Designing a minibinder against Activator of Hsp90 ATPase homologue 1/2-like C-terminal domain-containing protein from Bacillales

Target sequence: MNQYGTLHETNGNYALRFERFFSLNPEDVFDVITNSDYFTQWYPFATGEMDLRLGGEINFDDGEGTTYNAIITEMEKPYLFSFREVDDLINISLLEEDEGCRMIFTHTFNDDSWAVPTAAGWHRCLDVLGQIVNGNPVKWDDNAAKLREIYSEAFQMEN

Starting binder: SMTMKELIKKARKDAKKEMKEYIKERRKKYGDDDDDDEEELEEELKKLYFSLLKMYFFYYPVN

A model of the two together, with the target as the first chain:
């Protein structure tokens, strides 16, 4: 399965879609994704404060005390976890596959001007999530520029 | 490349710089008109700030 995200466009709306496979079942993967201590390690600016229910809030800060809350729009353990962050949607769906778990991560947005760095950024975040799921030490690779070149070519967009 | 702490600081600095320009251009277009719901405007500015913050964070490399 291709680990690289794909860009989809319909009437000026855009979606970045990633598929990843994990060897843990959906219940275990869902628990990792929604664990406060792990969430802060792979999802940028998260504080770990999360009210895990439909309509619950996920807290973010800028590192200097300015905060923002996303709103959970789907919460059906162990298969669906979605939230609205700013005006964007983050959708995470899990399904059982080959005694493991396939994850579909989708970021929906309406302005493609940052699509290339956004794809590279989520790619790196999801690589870190995979390390956590596999019980490996977290390591942020120094590959952002390389990934932007890959996505710039794939999307036919300026880097 | 930057450390994670340096990346966060740079992303914050660049996001704040862009916010200043946005507010300046908004004032030129609409003036300092008190028709604006001040609480609603501040919420929209916070949304833009966090969107820019994440976008700049994604752009920069991490060591």
């Amino acid at each position: 399965m291709n680990q690289y995200g794909t860009l989809h466009e319909t009437n000026g709306n855009y979606a970045l879609r990633f598929e990843r496979f994990f060897s843990l079942n959906p219940e275990d993967v869902f628990d990792v994704i929604t664990n406060s201590d792990y969430f802060t390690q792979w999802y940028p600016f998260a504080t770990g404060e999360m009210d895990l229910r439909l309509g619950g809030e996920i807290n973010f800060d800028d590192g200097e005390g300015t905060t923002y809350n996303a709103i959970i729009t789907e919460m059906e353990k162990p298969y669906l976890f979605s939230f609205r962050e700013v005006d964007d949607l983050i959708n995470i769906s899990l399904l059982e596959e080959d005694e493991g778990c396939r994850m579909i991560f989708t970021h929906t947005f309406n302005d493609d001007s940052w699509a290339v760095p956004t794809a590279a950024g989520w790619h790196r975040c999801l690589d870190v999530l995979g390390q956590i799921v596999n019980g490996n030490p977290v390591k942020w690779d120094d590959n952002a520029a390389k990934l932007r070149e890959i996505y710039s070519e794939a999307f036919q967009m300026e880097n | 490349s930057m450390t994670m702490k340096e990346l966060i600081k740079k992303a914050r600095k660049d996001a704040k710089k862009e916010m200043k320009e946005y507010i300046k251009e908004r004032r030129k277009k609409y003036g300092d008109d008190d028709d604006d719901d001040e609480e609603e405007l501040e919420e929209e500015l916070k949304k833009l700030y966090f969107s820019l913050l994440k976008m700049y964070f994604f752009y920069y490399p991490v060591n």

Every structure and binding effect described here was predicted by computer, and none was measured.

1. F50→R and Y56→M in the binder were expected to lower affinity sharply. In helix 2, F50 had lain against the target's F60, D61, T66, T67 and Y68, and Y56 against its W114. The mutant could not be placed reliably. Losing either aromatic ring may have been responsible, and the starting design remained the reference.

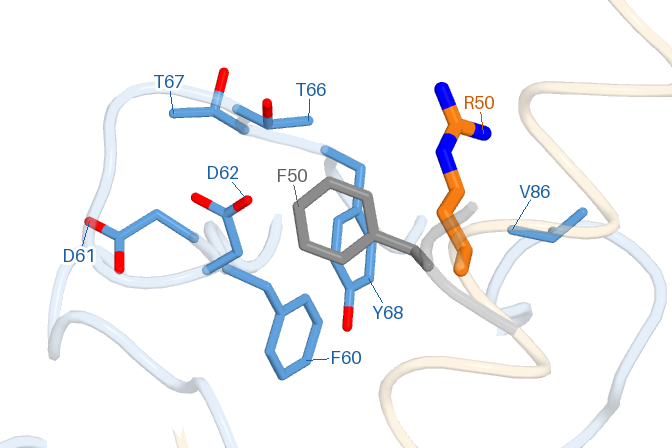
F50→R near target F60, D61 and T66 to Y68, with the old side chain gray, the new one orange and target residues blue. Only one of the repeated predictions is pictured each time, with dashes for its possible hydrogen bonds; a bond that most other predictions lack is treated as absent in the text.

2. When we introduced M55→V, the prediction was tighter binding. This helix 2 position still touched the target's W114. Binder Y56 lost contact with that ring, while binder Y60 gained a backbone hydrogen bond to target R124. The shorter side chain may have let the binder's C-terminal end settle differently. This mutant became the reference.

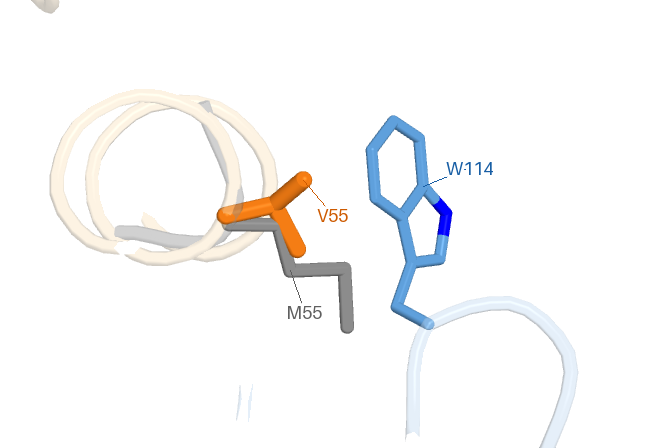
M55→V beside target W114.

3. With R12→V applied to the binder, predicted binding stayed about flat. In helix 1, arginine had hydrogen-bonded to the backbone of target D62 and formed a salt bridge with E64. Valine merely touched D62, but binder K16 gained a salt bridge to that residue, perhaps compensating. The reference kept R12.

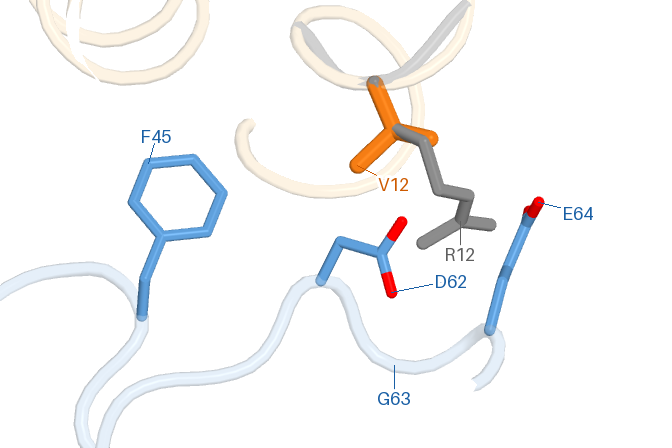
R12→V near target D62, G63 and E64.

4. Y49→A was expected to weaken binding greatly. This helix 2 tyrosine had hydrogen-bonded to target D62 and rested against D62 and T66, whereas alanine made no lasting contact. Binder K46 and F50 also lost contacts along target T66 to Y68, suggesting that the tyrosine helped seat its neighbours. Y49 was retained.

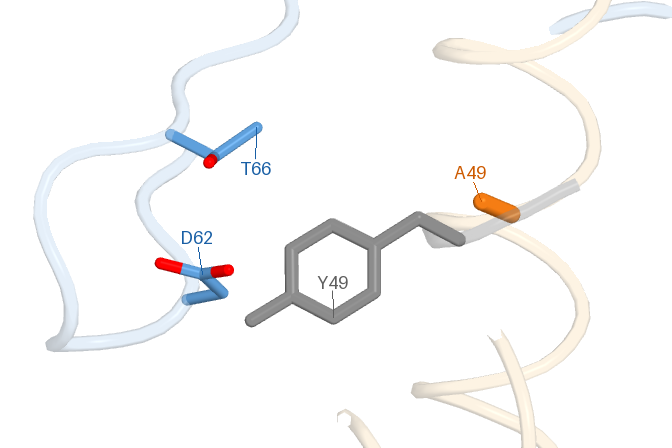
Y49→A beside target D62 and T66.

5. M4→K and S51→K in the binder were expected to lower affinity. In helix 1, M4 had nestled among the target's Q41, W42, P44 and W140. Lysine instead hydrogen-bonded to the backbone of T40 and Q41, plausibly a poor trade for nonpolar packing. Binder position 51 only grazed the target in either form, but its share of the effect was unresolved. Neither substitution was kept.

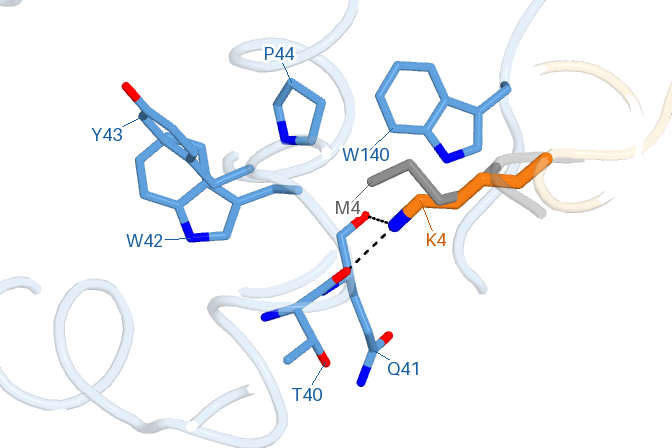
M4→K among target T40 to P44 and W140.

6. When we introduced R12→K and V55→M, the model gave looser binding. Lysine preserved arginine's interactions with target D62 and E64, and methionine still touched target W114. Elsewhere, binder F57 lost target W140, though other contacts appeared. Undoing the favorable substitution of mutant 2 was a plausible cause, but lysine could have contributed. The reference stood.

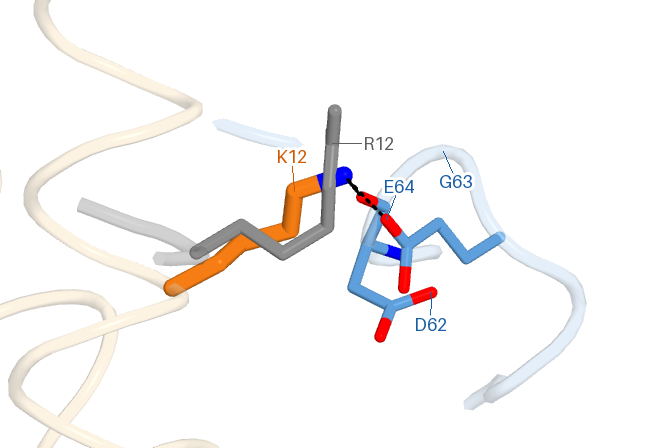
R12→K near target D62, G63 and E64.

7. With K16→Y and F57→L applied, predicted binding fell steeply. K16 in helix 1 had formed a salt bridge with target E64, and F57 in helix 2 had covered target P44, F45 and W140. No dependable bound arrangement emerged. The pair removed both a charge and an aromatic ring, so the costs could not be separated. Both were discarded.

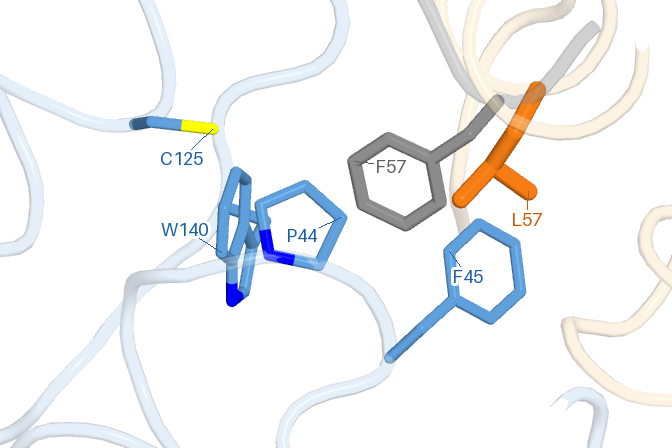
F57→L near target P44, F45 and W140.

8. T3→I and K47→Y were expected to weaken binding. In the binder's N-terminal loop, isoleucine leaned on target W140, which threonine had only brushed. In helix 2, tyrosine kept K47's contact with target V86 but exchanged the salt bridge to D87 for a hydrogen bond to D88. The lost charge pairing may have outweighed the gains, and the reference was unchanged.

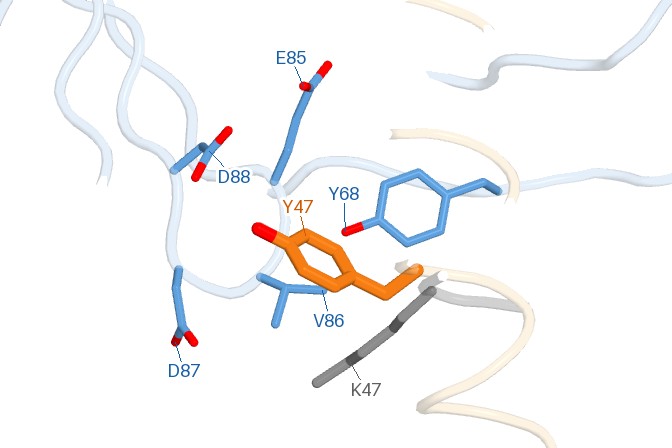
K47→Y beside target V86, D87 and D88.

9. V62→Y in the binder was expected to lower affinity. In the C-terminal loop, valine's backbone had hydrogen-bonded to target R148, while tyrosine found no stable partner. The backbone bond from binder Y60 to target R124 also disappeared. Since these were backbone interactions, the larger ring probably acted by shifting the tail. V62 stayed.

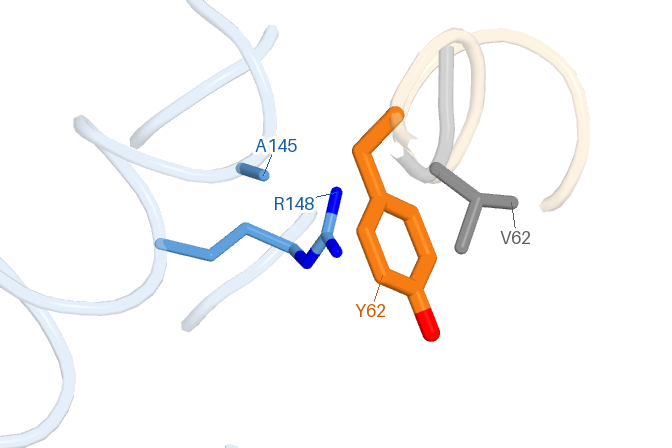
V62→Y near target A145 and R148.

10. When we introduced A11→G and L53→I, predicted binding was far looser. A11 in helix 1 had lightly touched target F45, and L53 in helix 2 had sat against target F45 and D62. The mutant's placement was too uncertain to interpret. Glycine tends to destabilize helices and isoleucine branches closer to the backbone than leucine, so either might have disturbed the fit. Neither was adopted.

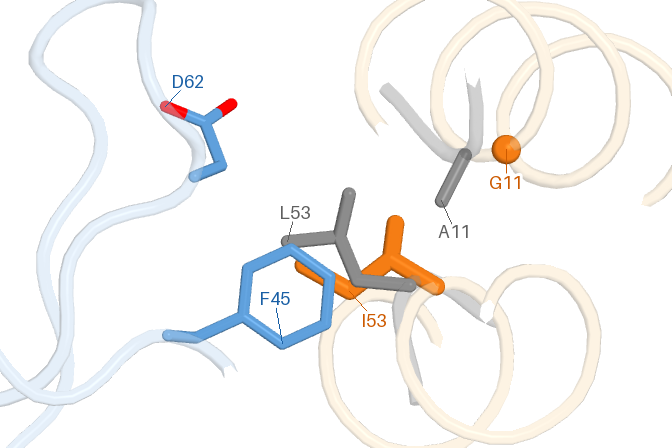
L53→I and A11→G near target F45 and D62.

11. With K54→I and N63→H applied, computed binding went down. Isoleucine in helix 2 touched target F45 but gave up K54's salt bridge to target E85, and binder K47 lost its bridge to target D87 too. The binder's terminal residue 63 made only glancing contacts either way. Losing the charge pairs was the likelier explanation, though it was not isolated. The reference stood.

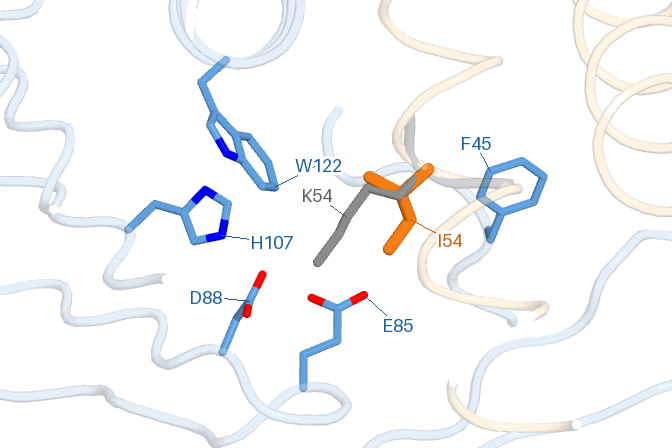
K54→I near target F45, E85 and W122.

12. S1→N was expected to weaken binding. The binder's N-terminal serine had hydrogen-bonded to the backbone of target W140, whereas asparagine only skimmed target D142. At the other end of the binder, Y60 lost its bond to target R124. Serine's small hydroxyl group may have fitted this edge better, and it was retained.

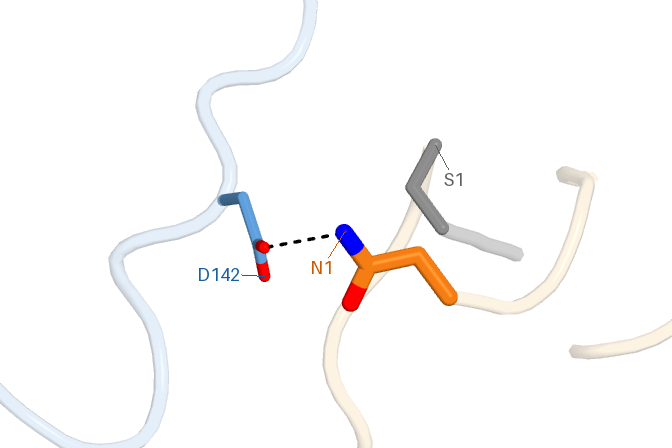
S1→N near target D142, with the old binder overlaid on the new pose.

13. K47→V in the binder was expected to lower affinity severely. Valine still touched target V86 but could not form a salt bridge with D87, and binder F50 lost contact with target F60. Together with mutant 8, this suggested that position 47 needed reach and positive charge beside the acidic loop. K47 was kept.

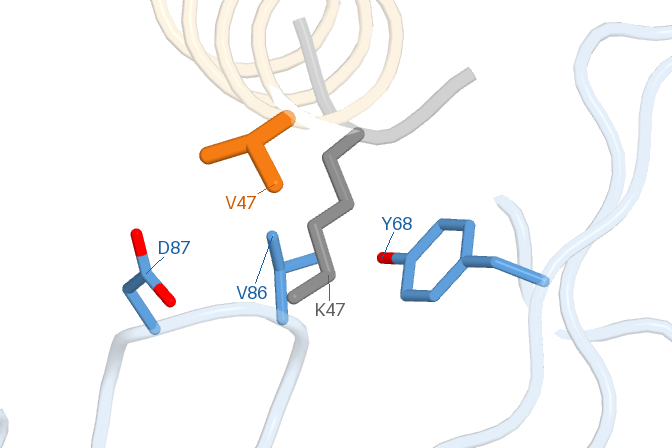
K47→V near target Y68, V86 and D87.

14. When we introduced L53→F and F57→L, the prediction was much looser binding. Phenylalanine 53 still met target F45 and D62, while leucine 57 kept target P44 and F45 but lost W140. Binder I8 lost target F45, and the bridge from binder K47 to target D87 broke. Moving the ring one turn along helix 2 apparently disturbed the wider fit. F57→L had also appeared in mutant 7, but never alone. The reference was unchanged.

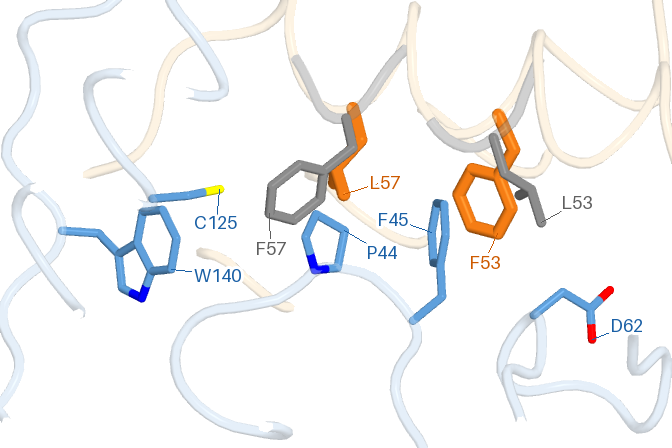
F57→L and L53→F around target P44, F45, D62 and W140.

15. With I8→E and V55→L applied, predicted binding went up. In helix 1, glutamate preserved isoleucine's contact with target F45 and added a hydrogen bond to its backbone. Leucine stayed against target W114, which binder Y56 now touched again, and binder M4 gained target T40 and Y43. Either substitution could have supplied the benefit. Both were carried into the new reference.

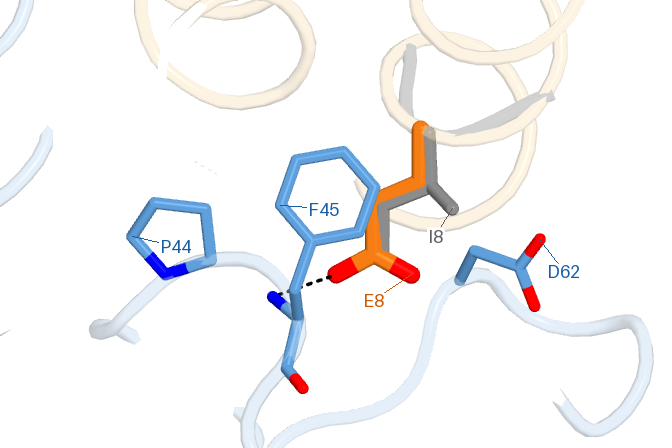
I8→E near target P44, F45 and D62.

16. F58→Q was expected to weaken binding. This helix 2 phenylalanine had rested on T118, G121 and W122 of a target helix. Glutamine kept the first two but lost W122, suggesting that a polar amide was a poor replacement for a ring against this tryptophan. F58 stayed.

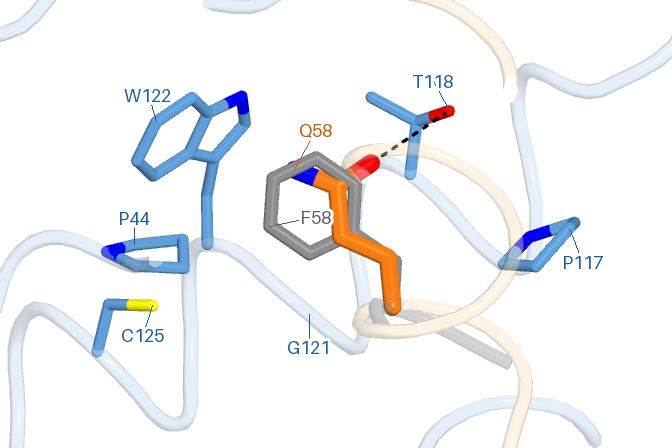
F58→Q against target T118, G121 and W122.

17. M2→V in the binder was expected to leave affinity essentially intact. Both side chains in the N-terminal loop made only faint contact with target W140, which probably explained the tolerance. Binder M4 lost target T40 at no evident cost. The reference kept M2.

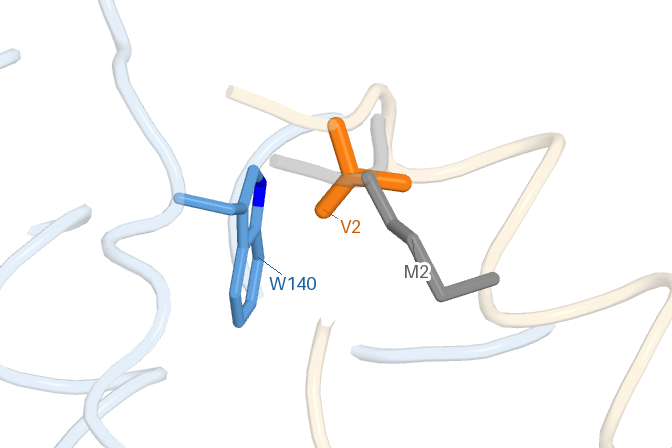
M2→V near target W140.

The best design overall was mutant 15. It differed from the start by I8→E and M55→L and was predicted to bind more tightly, with a confidently modelled interface.

Final binder: SMTMKELEKKARKDAKKEMKEYIKERRKKYGDDDDDDEEELEEELKKLYFSLLKLYFFYYPVN

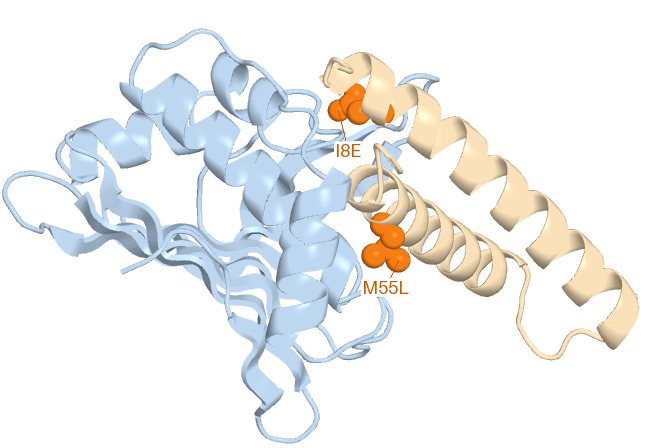
The final complex, with the target pale blue, the binder pale orange and the side chains that differ from the start as orange spheres.

The predictions favored a binder whose helix 2 carried the interface with large rings and positive charges. The clearest requirements were tyrosine at 49 for target D62 and T66, lysine at 47 for target D87, and phenylalanine at 58 for target W122. Paired substitutions gave less direct support for keeping binder F50 against target F60 and Y68, L53 and F57 over target F45, K54 opposite target E85, and nonpolar M4 beside target W42 and W140.

At binder position 55, facing target W114, the favored designs carried a branched aliphatic side chain: valine, or leucine together with a glutamate at 8 that bonded to the backbone of target F45. Binder positions 2 and 12 tolerated valine. The predictions argued against removing the interface rings, neutralizing the lysines facing target E85 and D87, or enlarging S1 and V62 near the binder's ends.